# A helical minibinder against LptE

The target is the LPS-assembly lipoprotein LptE from a bacterium of the SAR86 cluster. Its binding site combines a largely hydrophobic helix near the N-terminus, a C-terminal helix bearing both acidic and nonpolar side chains, and neighbouring strands and loops.

Target sequence: MISLMALNKKIYFAGIILVSLLAAGCQHKFLNSAVISVSALEFSEQIPKSFQVKSQKYFSVDSKKDGPIFSITKLTFKKKNFFGGPSARSQEIEVLGELQYSTRTVLEHRAQSVSASAQLPSNEASPQGEMVALTQLKGELEFLLLETLIMEYQLVEN

Starting binder, 70 residues: SRFEQQRYLNKLKALKRILKKLLKEVEAVPDDSEEKRRAIMTAKIMIMILKKMIKAQKKLMGLPDDDDDD

Here is the predicted structure of the unmutated complex.
Amino acid sequence: MISLMALNKKIYFAGIILVSLLAAGCQHKFLNSAVISVSALEFSEQIPKSFQVKSQKYFSVDSKKDGPIFSITKLTFKKKNFFGGPSARSQEIEVLGELQYSTRTVLEHRAQSVSASAQLPSNEASPQGEMVALTQLKGELEFLLLETLIMEYQLVEN
Amino acid sequence: SRFEQQRYLNKLKALKRILKKLLKEVEAVPDDSEEKRRAIMTAKIMIMILKKMIKAQKKLMGLPDDDDDD
Repeated sequence: MISLMALNKKIYFAGIILVSLLAAGCQHKFLNSAVISVSALEFSEQIPKSFQVKSQKYFSVDSKKDGPIFSITKLTFKKKNFFGGPSARSQEIEVLGELQYSTRTVLEHRAQSVSASAQLPSNEASPQGEMVALTQLKGELEFLLLETLIMEYQLVEN
Repeated sequence: SRFEQQRYLNKLKALKRILKKLLKEVEAVPDDSEEKRRAIMTAKIMIMILKKMIKAQKKLMGLPDDDDDD
């Protein structure tokens, strides 16, 4: 059970991030250099190797230190088409990414998920161009999911 | 760029989700102290601000105003 004092500190730190976001006419990234210290980093068999490589930048693994065992267990993407804009006549594609992870320590095991979404216009004239754009968008969503994981772990799980 | 706007929107949504989780944890604390009440109010105010920022950002991007965004 987390003490009220520890929860207050997390809320205060979240407030600093909120003020940062309010002030941003440009990206303010004072959490983007954070790295999670873990005793081990594990991946479920279904996690693509390219994502495993991307993930390693966000973790510092030291089996000799006390730290959680961090497991990335699921990465999924859902695509949906919708009509957006003022007239609702523009076809848009939304991609929702979800990343599931768990942490194990001596005292507890926790499982969590994070999500991110992005949209792009549907390209009826060039289905091949749309597929390239979707692939690129999924790659960018992977980075967004990892950034979100770092922020959530530091504020909620740590 | 469009990607930078999407990145910013995702950060707003993520922070709102995190604050909702923290609020639930504070509410679960058994102590009914003044400190607990202030923490709850602070988190609720921050969530309200984030809801407004998300709505404004979606409007800027031409996205649907969907109230089930968490």

The binder's first helix runs along both target helices and reaches the strands, while its second lies against the N-terminal helix. All structures, and the binding verdicts drawn from them, are computed rather than measured. Each candidate is made from, and compared with, the best design so far, called the incumbent.

## E25→K, K44→E and M53→V

In the binder's first helix, E25 rests on target L7. In its second, K44 has no steady partner and M53 lies across target L18, L21 and L22.

This form is predicted to grip the target more tightly and becomes the incumbent. K25 keeps target L7 and adds V156, despite the like charge of target R110 nearby. V53 retains only target L22. Elsewhere, binder N10 gains target L144 and binder I49 loses target L18. The added packing may outweigh the losses, but no single edit can be credited.

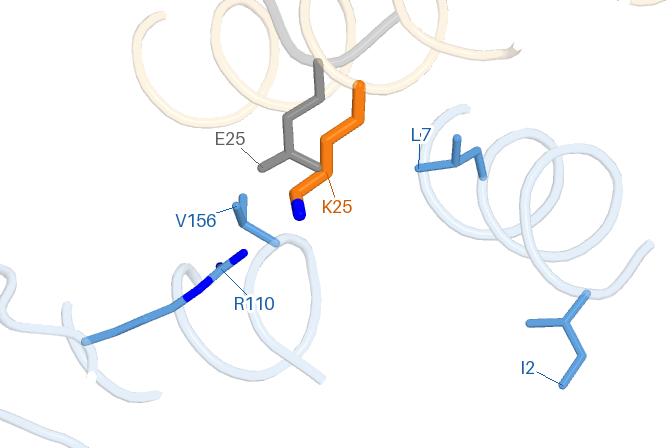
E25→K beside target L7, R110 and V156, with the old side chain gray, the new one orange and target residues blue. The close-ups each come from a single predicted structure, whose polar contacts are dashed; a bond that most other predictions lack is treated as absent in the text.

## Q6→R, K20→P and M46→Q

Binder Q6 touches target A118 and hydrogen-bonds to the backbone of target Q119. K20 has no steady partner, and M46, in the second helix, covers target I11, G15 and L18.

These edits make for a far worse predicted binder. R6 adds a salt bridge to target E140, but the pose shifts: Q46 bonds to target I16 and S20, and binder Y8 leaves target L21. Proline, which lacks a backbone hydrogen-bond donor, may distort the first helix.

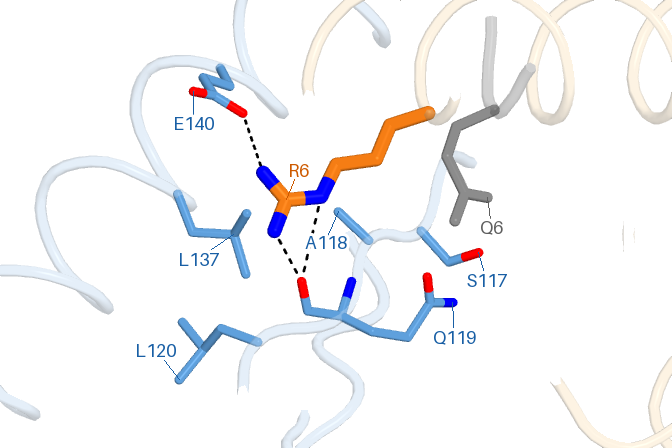
Q6→R with target A118, Q119, L137 and E140.

## D31→E, M46→Q and V53→M

The binder's loop residue D31 makes no lasting contact. M46 covers target I11, G15 and L18, and V53 meets target L22.

Against the incumbent, the variant's computed binding is judged far worse. In a shifted pose, E31 forms a salt bridge with target K9, Q46 moves to target S20, and M53 grazes target A23. The new charge pair may favor a displaced alignment, in which binder Y8 again loses target L21.

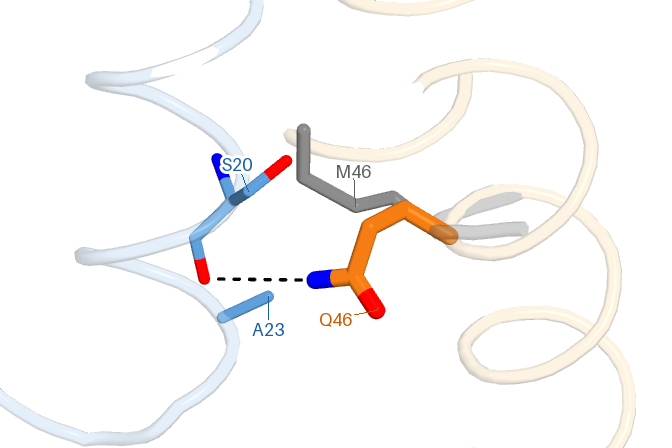
M46→Q near target S20 and A23, with the old binder overlaid on the new pose.

## E4→K, K11→L and I18→K

Along the binder's first helix, E4 brushes target Q27, K11 lies against target L21 and L31, and I18 nestles among target M151, E152, L155 and V156.

This form is expected to hold the target far less tightly, and it cannot be placed with confidence. A plausible cause is the charge of K18, which would be costly to bury in a mostly nonpolar patch.

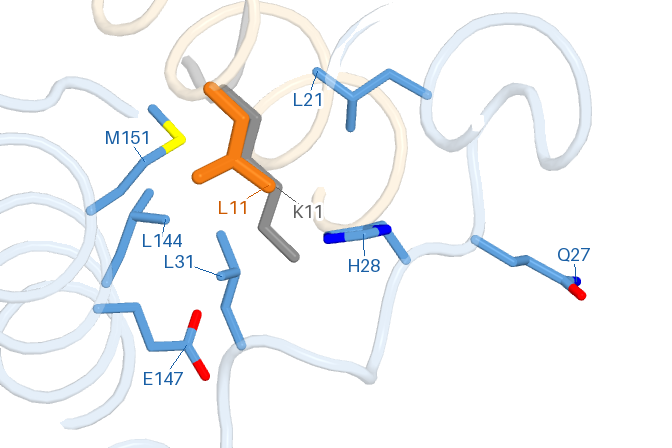
K11→L amid target L21, L31, E147 and M151.

## K11→M, T42→M and M46→Q

Binder K11 contacts target L21 and L31. On the second helix, T42 grazes target I11 and M46 covers target I11, G15 and L18.

Together the edits make for a better predicted binder, and all are carried forward. M11 settles against target M151, while M42 still only grazes target I11. Q46 hydrogen-bonds to the backbone of target I11 and G15 and keeps L18. Binder Q5, A43 and I49 pick up target C26, I11 and L18, respectively.

An uncharged, flexible chain probably suits the surroundings of position 11, though the contributions cannot be separated. Glutamine at 46, present in two earlier losses, is evidently acceptable in this company.

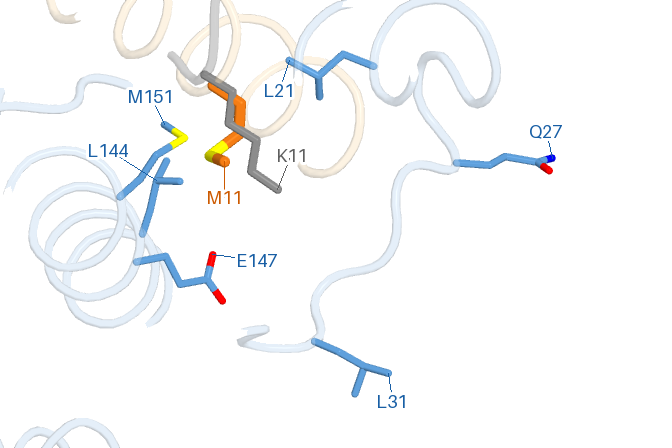
K11→M with target L21, L31, L144 and M151.

## Q6→R, I45→E and K52→E

Binder Q6 lies against target A118 and Q119. I45 and K52, in the second helix, have no steady target partners.

Compared with the new incumbent, predicted binding is far worse. R6 again pairs with target E140, but the pose slips and binder R2 loses its salt bridge to target E92. Arginine may pull the helix out of place, or the glutamates may unsettle the binder's own fold.

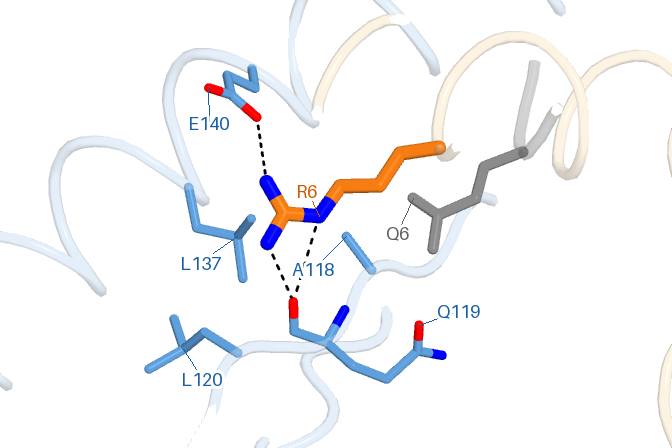
Q6→R beside target Q119, L137 and E140.

## R2→K, E4→D and L19→V

In the first helix, binder R2 pairs with target E92, E4 brushes target C26, and L19 rests on target A14.

The modelled grip is far weaker. The binder adopts a different pose, with D4 against target A125 and neither K2 nor V19 engaged. Each edit preserves chemical class but shortens the side chain, suggesting that reach matters.

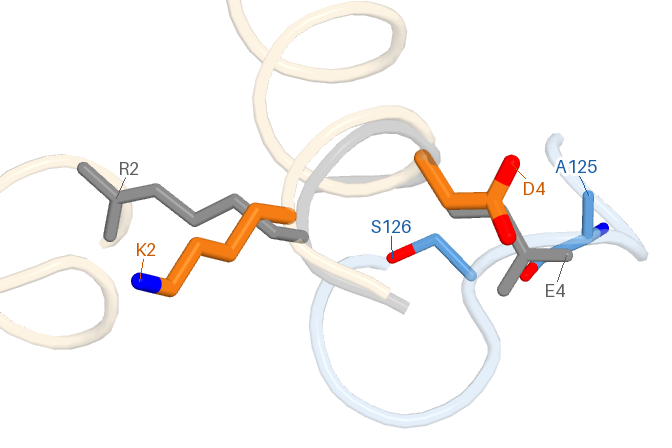
E4→D and R2→K near target A125 and S126, with the old binder overlaid on the new pose.

## E4→F, Y8→F and L19→Y

Binder E4 skims target C26, and L19 meets target A14. Y8 lies against target L21, G25 and C26 and hydrogen-bonds to the L21 backbone.

The result is a far worse predicted binder with no reliable pose. Phenylalanine lacks the hydroxyl for Y8's hydrogen bond, and tyrosine at 19 may crowd the target helix.

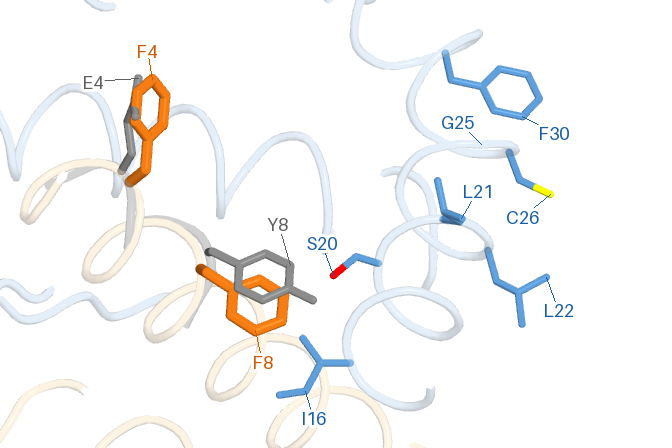
Y8→F and E4→F with target L21, G25, C26 and F30.

## M11→E, L22→R and Q46→L

Binder M11 touches target M151, and L22 leans on target K10 and I11. Q46 bonds to the backbone of target I11 and G15.

This variant's computed binding falls far below the incumbent's, and its placement is uncertain. The likely costs are charges at two nonpolar contacts, with R22 beside the positive target K10, and the removal of the hydrogen-bonding amide at 46.

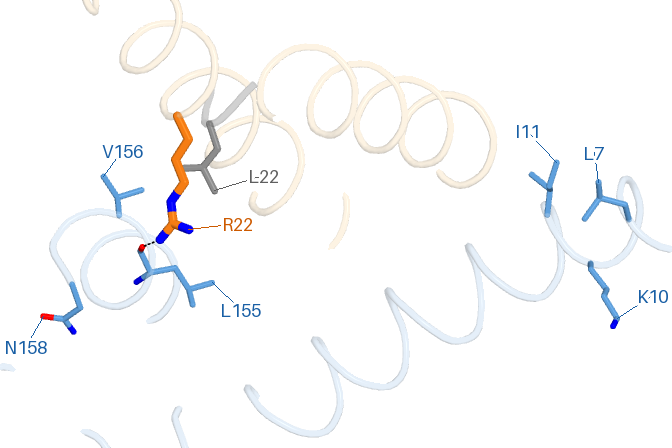
L22→R among target L7, K10, I11 and L155.

## Q46→S, L50→Y and L63→H

Binder Q46 and L50 both touch target L18, with Q46 also bonding to that helix's backbone. L63, in the binder's tail, meets target Q119.

This form is predicted to grip far less tightly. H63 hydrogen-bonds to target Q119, S46 to target S20, and Y50 to the backbone of target V19 and A23. These bonds belong to a shifted pose that engages another face of the N-terminal helix, apparently a poorer fit.

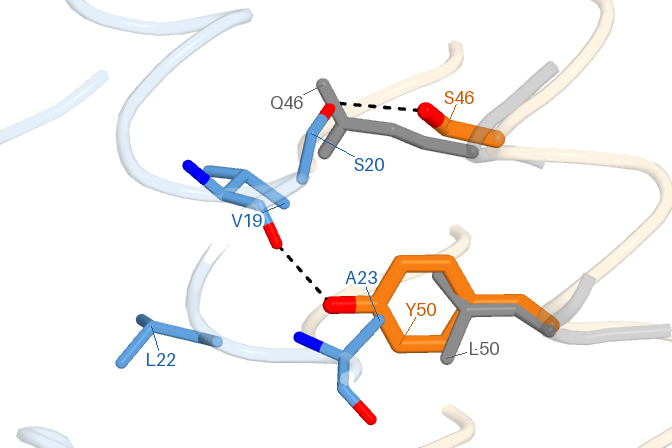
Q46→S and L50→Y near target V19, S20 and A23, with the old binder overlaid on the new pose.

## R7→W, A14→H and L22→Q

Binder R7 lies on target F30 and L144 and forms a salt bridge with target E147. Binder A14 grazes target T148 and M151, and binder L22 contacts target K10 and I11.

The edits make for a far worse modelled binder, in a different pose. W7 only brushes target R89, while H14 and Q22 have no steady partners. Losing the salt bridge and leucine's packing could explain this, as could crowding at 14.

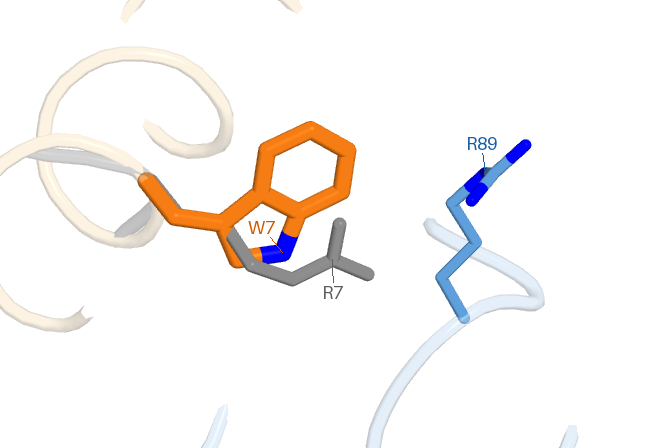
R7→W near target R89, with the old binder overlaid on the new pose.

## E4→D, R7→Y and L15→I

Binder E4 skims target C26, R7 pairs with target E147, and L15 fits among target A14, I17 and L18.

Set against the incumbent, predicted binding is far worse. The binder relocates, leaving D4 on target A125, I15 on target P121 and Y7 unengaged. Tyrosine cannot replace arginine's charge, and isoleucine's branch near the backbone may fit poorly where leucine sat.

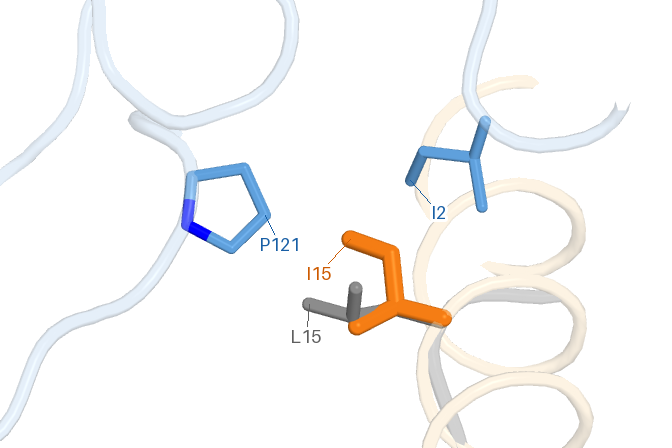
L15→I near target I2 and P121, with the old binder overlaid on the new pose.

## L12→V, V26→W and I49→D

Binder L12, V26 and I49 touch the target's N-terminal helix at L21, L7 and L18, respectively.

The expected grip is far looser. The pose shifts, W26 lies on target Y12 and I16, and V12 and D49 lose contact. The large ring may demand a new alignment, while aspartate is a poor partner for leucine.

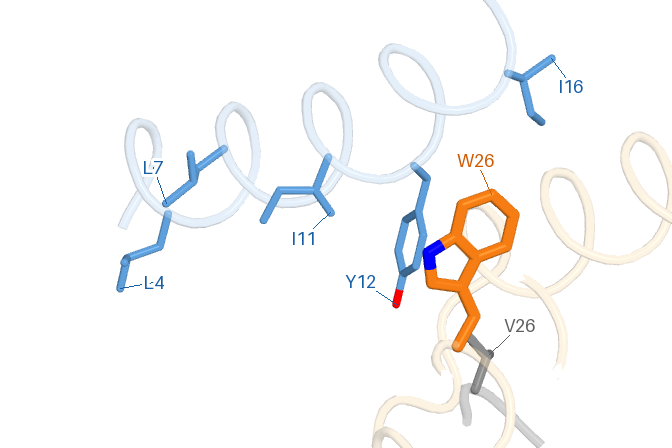
V26→W with target L7, Y12 and I16.

## R2→F, Q5→A and V53→K

Binder R2 pairs with target E92, Q5 touches target C26, and V53 rests on target L22.

These edits yield a far worse predicted binder. In a displaced pose, F2 meets target Q119, A5 is unengaged, and K53 bonds to the backbone of target A23. Removing a paired charge while adding one at a hydrophobic contact probably mismatches both surfaces.

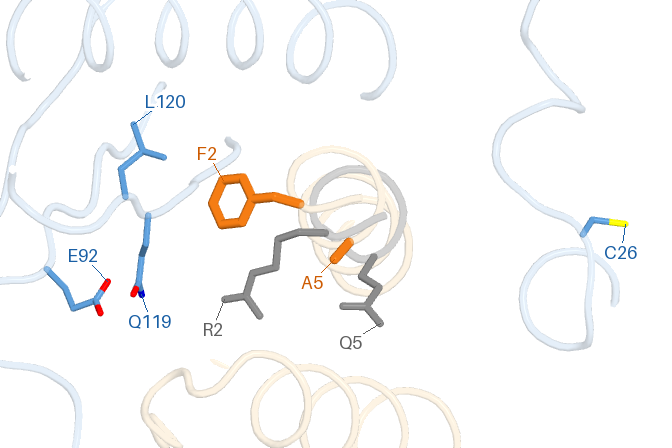
R2→F and Q5→A with target C26, E92 and Q119.

## R7→T, L12→V and I49→R

Binder R7 engages target F30, L144 and E147. L12 touches target L21, and I49 touches target L18.

The variant's computed binding is judged far worse, and no dependable pose emerges. Threonine and valine may be too short for the old contacts, and R49 would bring charge to a nonpolar surface.

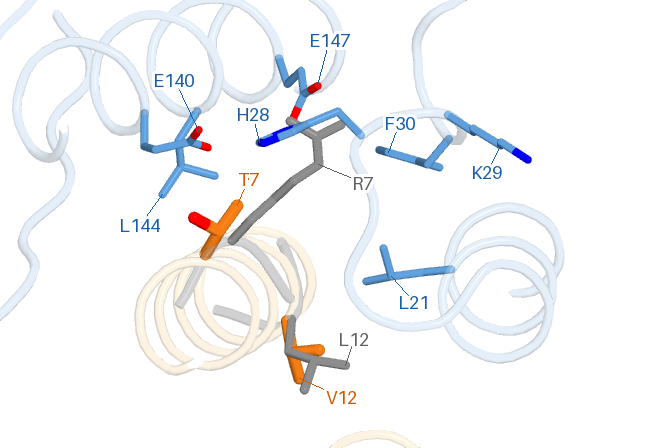
R7→T and L12→V with target L21, F30, L144 and E147.

## R17→K, E35→R and P64→Q

Binder R17 forms a salt bridge with target E152. E35, early in the second helix, touches target L4, and P64 in the tail rests on target F82.

This form is predicted to grip less tightly. The pose shifts, R35 moves to target L22, and K17 and Q64 lack steady partners. Binder L63 also leaves target Q119, so release of the tail may add to the cost of the lost salt bridge.

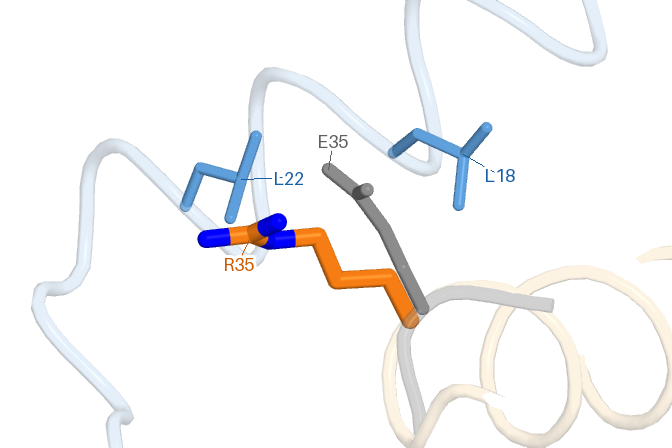
E35→R near target L18 and L22, with the old binder overlaid on the new pose.

## N10→V, I18→T and E35→Q

Binder N10 touches target A116 and L144 and bonds to the backbone of target S117. I18 sits on the target's C-terminal helix, and E35 meets target L4.

The edits make for a far worse modelled binder. It takes a different pose, with V10 and T18 disengaged and Q35 on target L22. Valine's side chain cannot bond to the strand, and threonine probably offers too little nonpolar surface.

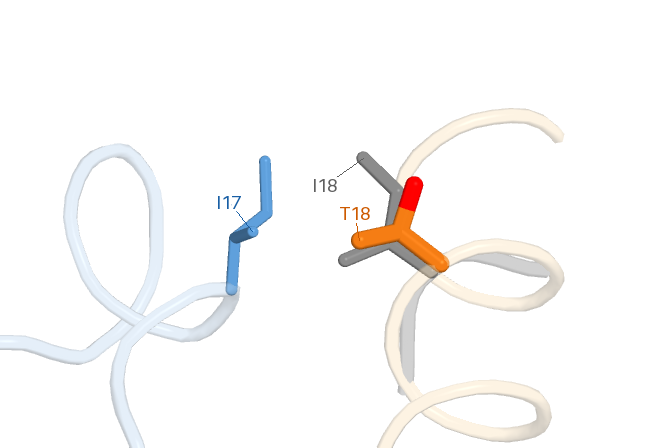
I18→T near target I17, with the old binder overlaid on the new pose.

## K21→Y, L22→M and A39→Y

Binder K21 pairs with target E152 and touches target V156. Binder L22 leans on target K10 and I11, and A39, in the second helix, grazes target L4, N8 and I11.

Relative to the incumbent, predicted binding is far worse, with no trustworthy pose to explain why. Tyrosine at 21 forfeits a charge pair, and at 39 it may be too bulky.

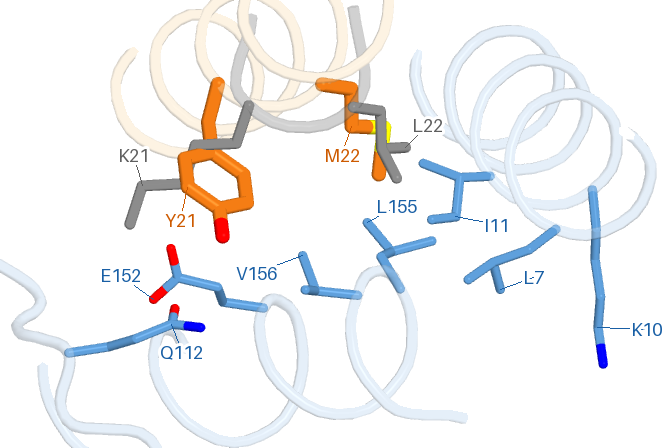
L22→M and K21→Y with target K10, I11, E152 and V156.

## The resulting design

The best design carries K11→M, E25→K, T42→M, K44→E, M46→Q and M53→V. It is predicted to bind far better than the start, with a confidently modelled interface.

Final sequence: SRFEQQRYLNMLKALKRILKKLLKKVEAVPDDSEEKRRAIMMAEIQIMILKKVIKAQKKLMGLPDDDDDD

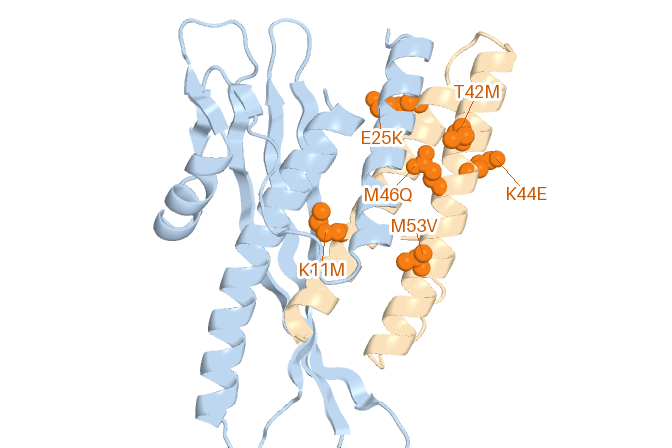
The final complex, with the target pale blue, the binder pale orange and side chains that differ from the start as orange spheres.

## What LptE wants from a binder

Because the edits come in groups, preferences at single positions are inferences. The predictions favor an aliphatic surface against the target's N-terminal helix, supplied by binder L12, L15, L19, L22, V26, I49, L50 and V53. Against the C-terminal helix, they favor nonpolar side chains at binder positions 11 and 18, here methionine and isoleucine.

Around this core, the favored designs pair long basic side chains with acids: binder R2 with target E92, R7 with target E147, and R17 and K21 with target E152. Binder Q6, Y8, N10 and Q46 offer amide or hydroxyl groups to the target's backbone, although the pose Q46 adopts depends on the accompanying edits.

The predictions disfavor combinations that put charge into the hydrophobic core, shorten its side chains, place large rings at close contacts or introduce proline within the first helix. New salt bridges and hydrogen bonds do not rescue any candidate whose pose moves. What the predictions favor is added contact within the existing alignment.